# Designing a minibinder against a Pseudomonas Knr4/Smi1-like domain-containing protein

The target is a Knr4/Smi1-like domain-containing protein from Pseudomonas.

Target sequence: MDFEIFERLIDDARQRQPIWFELETDQPPNASQIQHAQQQLNCLLPDDYLRFISRHGGGFFALGTVYSLDPDSSLNLVQLNQQYAALRGQHVLFSDNGCGDLYGFAIRDGRCLPRVSIYRHDDERWSSFAPADFLQFLLAHCVNYQERT

Starting minibinder: SKRSKSEVFEELIEQLMEEFKERGVGDEANEILEEILELFNDDDEDDNEKLEEKMKELQEFVEDVIPDESLFDLYFLAQLVRARR

The predicted pose of the binder on its target:
Amino acid sequence: MDFEIFERLIDDARQRQPIWFELETDQPPNASQIQHAQQQLNCLLPDDYLRFISRHGGGFFALGTVYSLDPDSSLNLVQLNQQYAALRGQHVLFSDNGCGDLYGFAIRDGRCLPRVSIYRHDDERWSSFAPADFLQFLLAHCVNYQERT
Amino acid sequence: SKRSKSEVFEELIEQLMEEFKERGVGDEANEILEEILELFNDDDEDDNEKLEEKMKELQEFVEDVIPDESLFDLYFLAQLVRARR
């Protein structure tokens, strides 16, 4: 989805439910931190993820969690991908639902596919997720936005 | 402007207690909320696991008694509990 449309929808949600945005977010990364994270992962991260983190920081984001590139965060993406290496398979983990399920980007040819996948703890396997678009995923899971297209 | 986690947490607990009373489940749900409030205000790291267990207990109770309703304030409460760690 278009990032400017995503930003407008986030601003609308903030106006309706300001309490959801009261938690402090993680520090947005600089270019060197982005390059370092991708080197550690041996993988390019999706453009929409990098754009989101650079704008909003990550960590806690409204109703959801998005792993960040802040080196001081307990929700640091590189650190959590190392911690959960046994569950990653061929994915980069970027979020979870707090109930045991993990969200990730599948890796192909040294880069993340621009699609959301889920590891469901009940099934102990990765599968496709809907919505698969990262920004639509964030709208649905962080601000309870519903789109019928 | 950002508010302290404790101020946001207390406001949200009050809103949820009123909401649960209006729905007729206040006697049961608010006992769990009071335990969550006590654990959230306690400065002991051992209470982080107990707090998460109580939050899960609240979520399961609410799903049992209000199964067709999404309480987004409950989801945000879970975020505040997670953020305390």
């Amino acid at each position: 989805m278009d990032f400017e449309i995503f930003e407008r929808l986030i601003d609308d949600a903030r106006q309706r439910q300001p309490i959801w945005f009261e938690l402090e977010t993680d520090q947005p990364p600089n270019a060197s931190q982005i390059q370092h994270a991708q080197q550690q992962l041996n993988c390019l991260l999706p453009d929409d993820y990098l754009r989101f983190i650079s704008r909003h920081g990550g960590g806690f984001f409204a109703l959801g969690t998005v792993y960040s590139l802040d080196p001081d965060s307990s929700l640091n993406l590189v650190q959590l991908n190392q911690q959960y290496a046994a569950l990653r398979g061929q994915h980069v983990l970027f979020s979870d639902n707090g109930c045991g399920d993990l969200y990730g980007f599948a890796i192909r040819d040294g880069r993340c596919l621009p699609r959301v996948s889920i590891y469901r703890h009940d099934d102990e396997r990765w599968s496709s997720f809907a919505p698969a678009d990262f920004l639509q995923f964030l709208l649905a899971h962080c601000v309870n936005y519903q789109e019928r297209t | 402007s950002k508010r302290s986690k404790s101020e946001v947490f207390e406001e949200l607990i009050e809103q949820l207690m009123e909401e649960f009373k209006e729905r007729g489940v206040g006697d049961e749900a608010n006992e769990i909320l009071e335990e969550i409030l006590e654990l959230f205000n306690d400065d002991d790291e051992d209470d982080n696991e107990k707090l998460e267990e109580k939050m899960k207990e609240l979520q399961e109770f609410v799903e049992d008694v209000i199964p067709d309703e999404s309480l987004f304030d409950l989801y945000f409460l879970a975020q505040l509990v997670r953020a305390r760690r």

All structures and binding effects described here are predicted by computation, not measured.

## Mutant 1: D73N

The modelled interface after D73N is plausibly more stable than the starting one. Asp73, on binder helix 4, only grazes target Trp20, whereas the neutral amide of Asn73 hydrogen-bonds to it. Elsewhere, binder Arg3 gains a backbone hydrogen bond and a salt bridge with target Glu22, while binder Gln79 and Arg82 lose hydrogen bonds to target Thr65, so the benefit may not be purely local. D73N is carried forward.

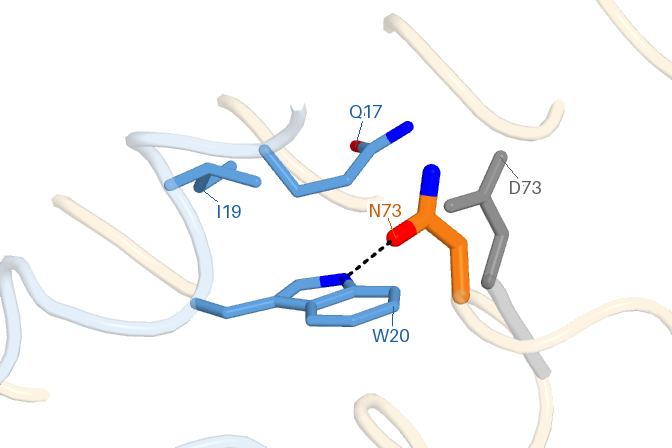
D73N beside target Gln17, Ile19 and Trp20, with the old side chain gray, the new one orange and target residues blue. Dashes in these pictures mark polar contacts in a single prediction; the text follows the consensus of the predictions, so the two can differ.

## Mutant 2: K2F, L12F and F76I

Applied together, K2F, L12F and F76I yield a far looser predicted binder than the best design so far. Beforehand, binder Lys2 lies against target Leu23 and Glu24, binder Leu12 against target Ile19, and binder Phe76 across target Ile19, Trp20, Leu23 and Leu63. The mutant cannot be placed reliably. Losing the ring from that hydrophobic patch is a reasonable suspect, but no substitution is isolated, and all are dropped.

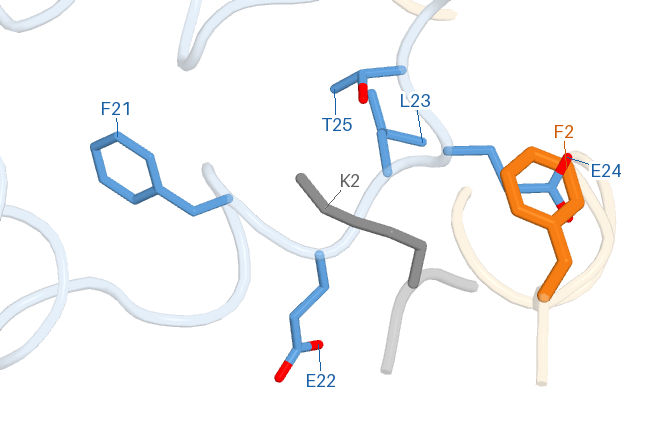
K2F, laid onto the earlier design's pose, near target Glu22, Leu23 and Glu24.

## Mutant 3: Y75V

Predicted affinity with Y75V is about level with the best design so far. Tyr75, on binder helix 4, has no consistent partner here, and valine merely brushes target Leu63, so little seems lost or gained. The tyrosine stays.

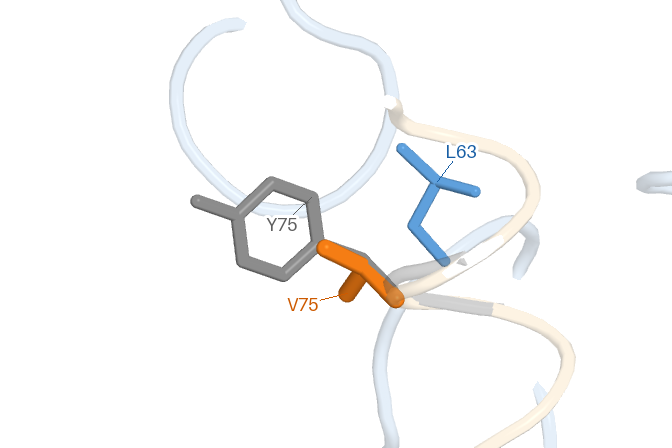
Y75V beside target Leu63.

## Mutant 4: Q79W and A83E

After Q79W and A83E, the interface is predicted to be less stable. On binder helix 4, Trp79 spreads over target Leu23, Phe60, Leu63 and Gly64 but gives up the glutamine's hydrogen bond to the Gly64 backbone. Binder Ala83 rests on target Phe60, which glutamate only skims. Either the lost bond or a charge beside an aromatic surface could outweigh the added packing. Neither substitution is kept.

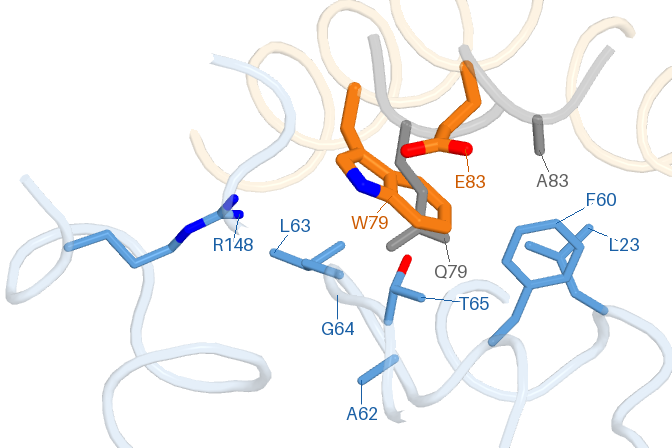
Q79W and A83E among target Leu23, Phe60, Leu63, Gly64 and Thr65.

## Mutant 5: A83N

A83N, applied to this design, is expected to give a tighter binder. Both alanine and asparagine sit against target Phe60, so the contacts offer no clear explanation. Perhaps an amide covers more of the ring than a methyl group does, without the charge of glutamate. A83N joins D73N.

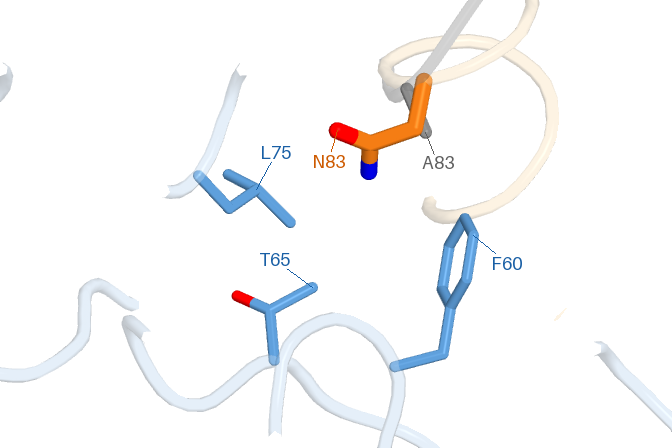
A83N with target Phe60, Thr65 and Leu75.

## Mutant 6: E11F

With E11F, computed affinity declines from the best design so far. Glu11, on binder helix 1, leans on target Ile19 close to the like charge of target Glu22. Phenylalanine keeps that packing and removes the repulsion, which sounds attractive. However, binder Val8 loses contact with target Glu22, and binder Gln79 with target Gly64 and Thr65. The ring may shift how the helices sit, at a cost not repaid by a new backbone hydrogen bond from binder Arg3 to target Glu24. Glu11 stays.

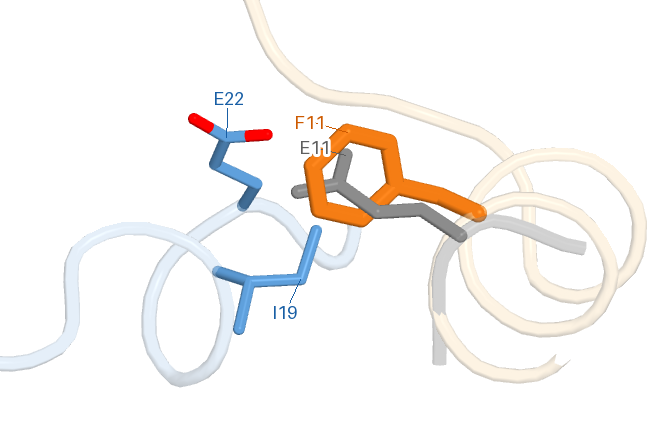
E11F next to target Ile19 and Glu22.

## Mutant 7: F72L and L80I

The interface after F72L and L80I is modelled as more stable. Both positions are on binder helix 4 and keep their partners: target Trp20, Leu63 and Asn144 for residue 72, and target Leu23 for residue 80. Binder Lys5 picks up target Leu23, while binder Phe76 leaves target Ile19. This looks like a refinement of hydrophobic fit, though neither substitution can be credited alone. Both are carried forward.

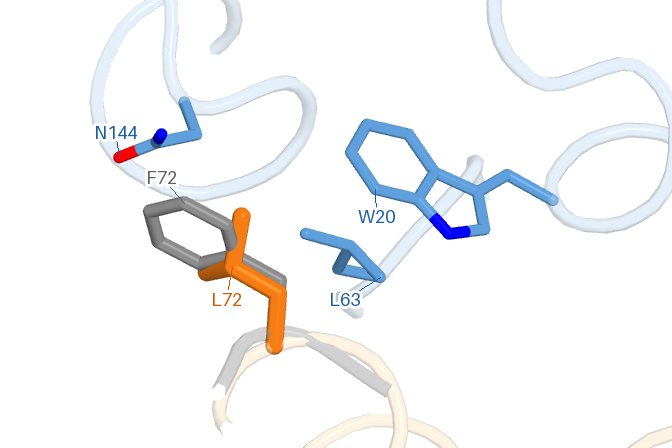
F72L with target Trp20, Leu63 and Asn144.

## Mutant 8: Y75V

Applied to this updated design, Y75V yields a far looser predicted binder. Binder Tyr75 still has no persistent target contact, yet the mutant finds no dependable binding position. The contacts do not explain why a substitution tolerated before A83N, F72L and L80I is now so costly. Tyr75 is retained.

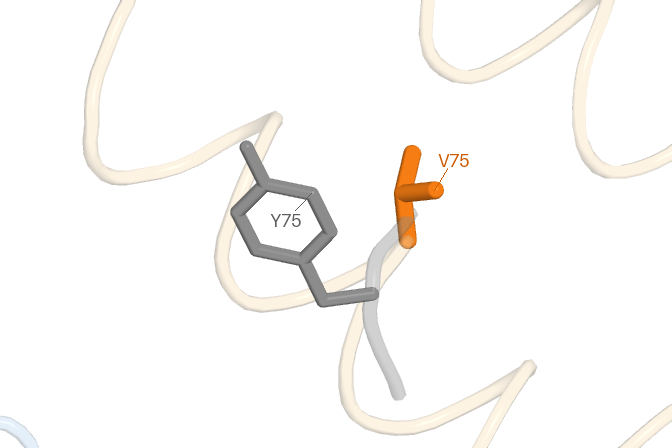
Y75V laid onto the earlier design's pose, with no target residue close enough to draw.

## Mutant 9: L12Y, Q79H and I80W

With L12Y, Q79H and I80W, expected affinity falls far below the best design so far. Binder Leu12 and Ile80 normally meet target Ile19 and Leu23, respectively, while binder Gln79 lightly touches the surface around target Gly64. Three rings may be too bulky for these sites, but the mutant's placement is too uncertain to say which matters. All are discarded.

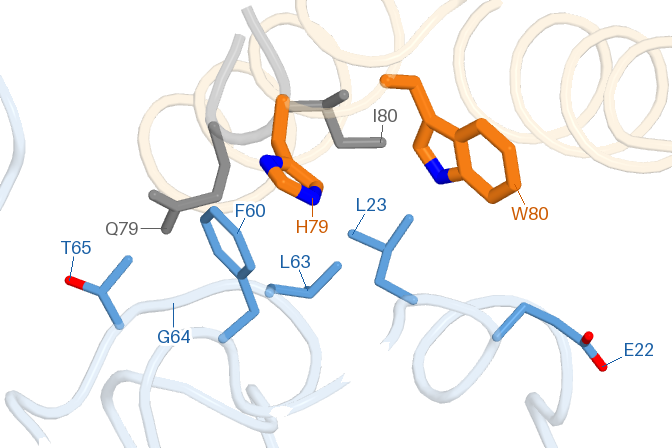
Q79H and I80W near target Leu23, Phe60, Leu63 and Gly64.

## Mutant 10: V8L

The computed interface after V8L is much less stable. Val8, on binder helix 1, nestles among target Ile19, Glu22 and Leu23; leucine keeps the two hydrophobic partners but loses Glu22. So large a penalty for one extra carbon suggests a snug site that suits a short, β-branched side chain. Val8 stays.

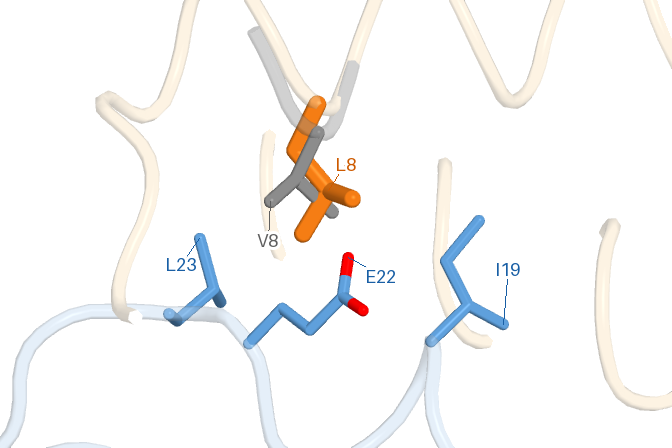
V8L against target Ile19, Glu22 and Leu23.

## Mutant 11: E49D

E49D yields a binder predicted to be roughly equivalent to the best design so far. Residue 49, on binder helix 3, makes no lasting target contact in either form and keeps its charge, which probably explains the indifference. The substitution is not adopted.

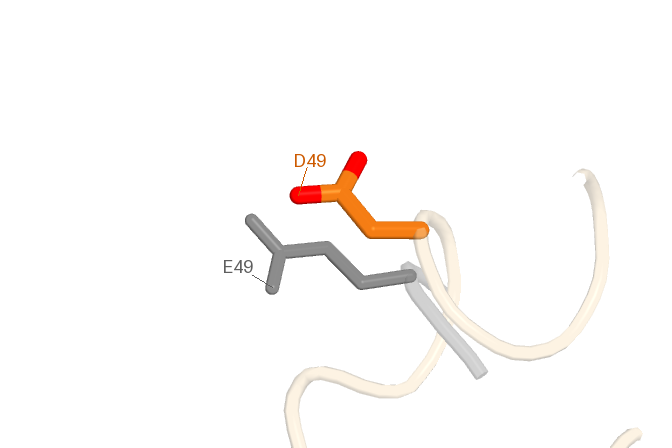
E49D, with no target residue near enough to show.

## Mutant 12: Q15L

Q15L leaves predicted affinity essentially unchanged. Glutamine and leucine at this position on binder helix 1 both just reach target Ile19, and elsewhere binder Lys5 loses its packing on target Leu23. Extra hydrophobicity apparently buys little with so slight a contact. Gln15 is kept.

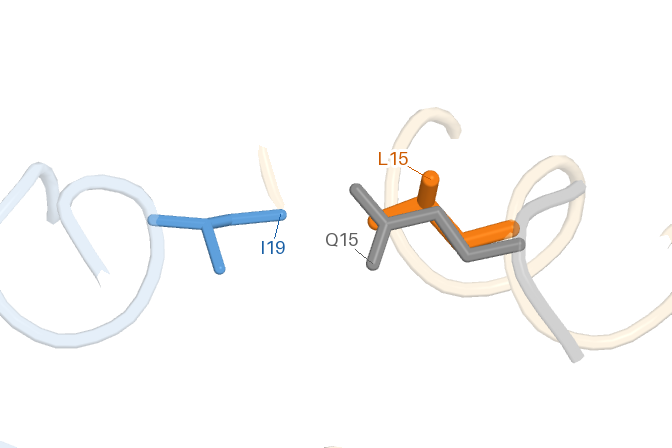
Q15L beside target Ile19.

## Mutant 13: R3K, K50E and Q79T

After R3K, K50E and Q79T, the modelled interface is plausibly more stable. In the binder's N-terminal loop, Lys3 preserves the arginine's backbone hydrogen bonds to target Glu22 and Glu24 and its salt bridge to Glu22. Residue 50, on binder helix 3, has no regular partner before or after.

The clearest change is at binder position 79, where a loosely touching glutamine gives way to a threonine that fits against target Phe60, Leu63 and Gly64 and hydrogen-bonds to the Leu63 backbone. A compact polar group seems to suit this loop, although its contribution is not isolated. Binder Val8 also loses contact with target Ile19. All three substitutions are carried forward.

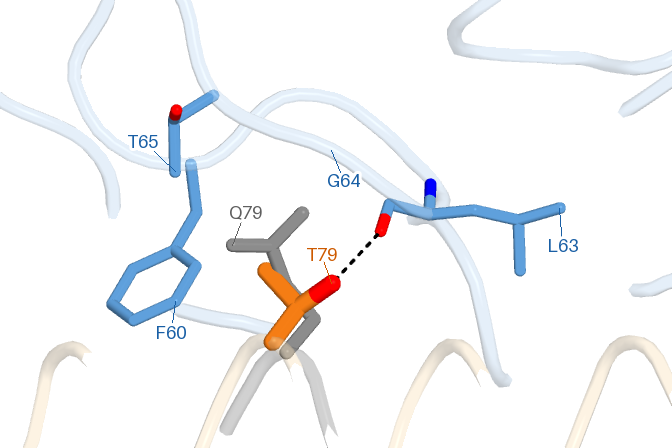
Q79T with target Phe60, Leu63, Gly64 and Thr65.

## Mutant 14: Y75V

Y75V, applied in this background, is predicted to give a far looser binder. Binder Tyr75 now lies against target Leu63 and hydrogen-bonds to the backbone of target Asn97. Valine has neither the reach nor the hydroxyl, which may be why the mutant has no convincing placement. Tyr75 stays.

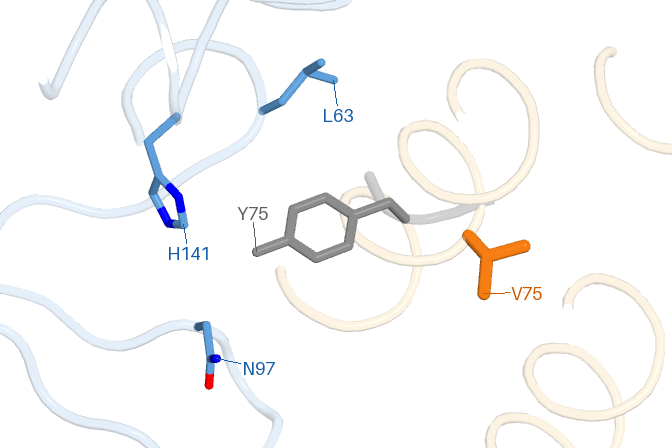
Y75V near target Leu63, Asn97 and His141.

## Mutant 15: Q59M and Y75D

With Q59M and Y75D, computed affinity drops below the best design so far. Residue 59, on binder helix 3, has no stable target contact either way. Binder Asp75 loses both of the tyrosine's interactions, and binder Thr79 stops packing against target Leu63. Position 75 is therefore the likelier cause, though the contacts do not say why this mutant suffers less than the valine one. Neither substitution is kept.

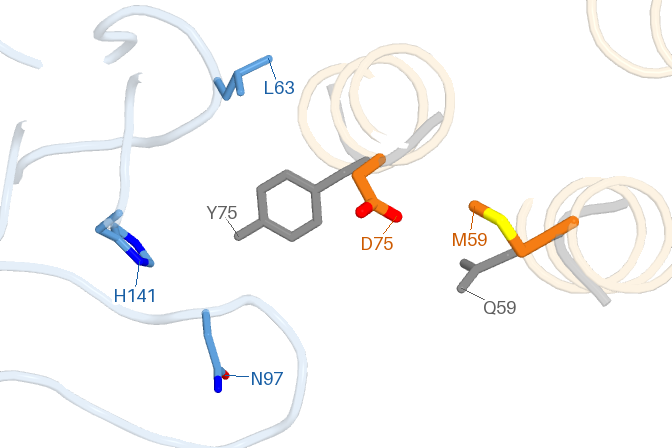
Y75D and Q59M, with target Leu63, Asn97 and His141.

## Mutant 16: E63K, Y75V and T79L

The interface after E63K, Y75V and T79L is expected to be far less stable. The binder adopts a different pose, in which neither Val75 nor Leu79 holds the target; residue 63, on binder helix 3, is disengaged before and after. Removing two hydroxyl-bearing side chains that bond to the target backbone plausibly unseats helix 4. The substitutions are dropped.

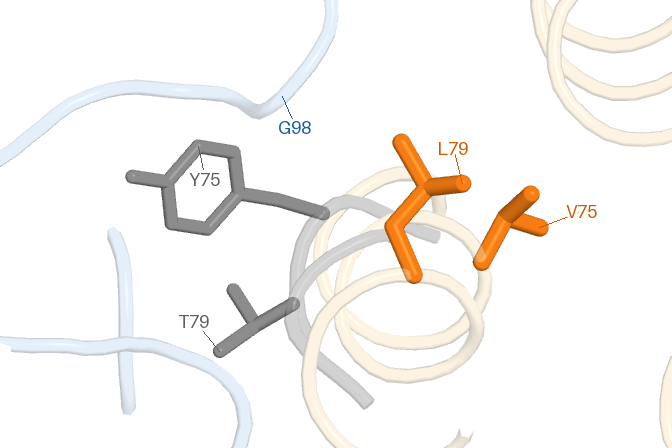
T79L and Y75V near target Gly98, with the old binder laid onto the new pose.

## Mutant 17: F76H and I80K

F76H and I80K together yield a much looser predicted binder. Binder Phe76 covers target Trp20, Leu23 and Leu63, with binder Ile80 also on Leu23. The mutant sits differently: its His76 meets target Asn97 and Gly98, while its Lys80 lies along target Phe60 and Leu75, hydrogen-bonds to Thr65 and forms a salt bridge with Asp96. These new interactions apparently cannot replace the hydrophobic burial, and neither substitution is kept.

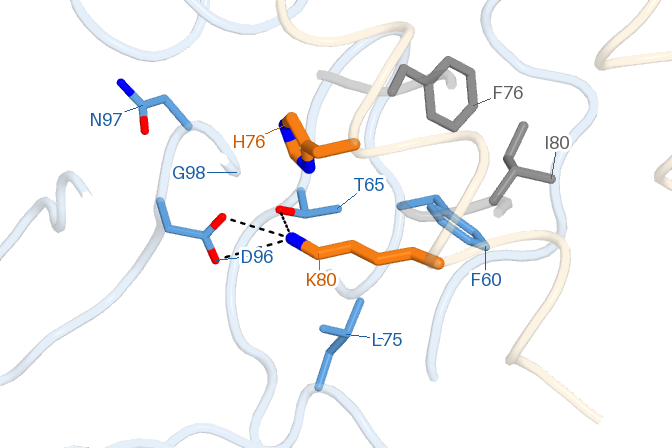
F76H and I80K with target Phe60, Thr65, Leu75, Asp96, Asn97 and Gly98, the old binder laid onto the new pose.

## The final design

The best design overall is mutant 13, which carries R3K, K50E, F72L, D73N, Q79T, L80I and A83N. It is predicted to bind far better than the starting design, through a confidently modelled interface.

Final sequence: SKKSKSEVFEELIEQLMEEFKERGVGDEANEILEEILELFNDDDEDDNEELEEKMKELQEFVEDVIPDESLLNLYFLATIVRNRR

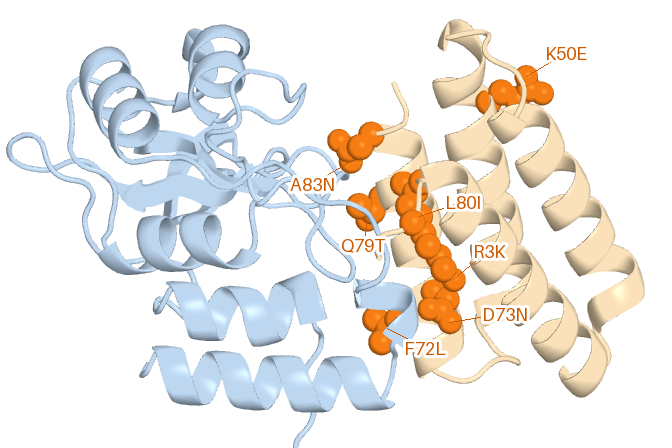
The final complex, with the target pale blue, the binder pale orange and side chains that differ from the start as orange spheres.

## What this target wants from a binder

The predictions favor a hydrophobic face on binder helix 4, with Leu72, Phe76 and Ile80 covering target Trp20, Leu23 and Leu63. Around it they favor neutral polar side chains: binder Asn73 bonding to target Trp20, Tyr75 and Thr79 bonding to the target backbone at Asn97 and Leu63, and Asn83 resting on target Phe60. Beyond that helix, the favored design has a compact valine at binder position 8 and a basic residue at position 3, which pairs with target Glu22 while its backbone bonds to Glu22 and Glu24.

They argue against leucine at binder position 8, phenylalanine at 11, and replacing Tyr75, which can matter even when it shows no contact. Combinations that replace Phe76, put a ring or leucine at 79, put tryptophan or lysine at 80, or add an acid at 83 also fare poorly, although the individual effects remain unresolved. The peripheral substitutions tried at binder positions 15 and 49 offer no predicted gain.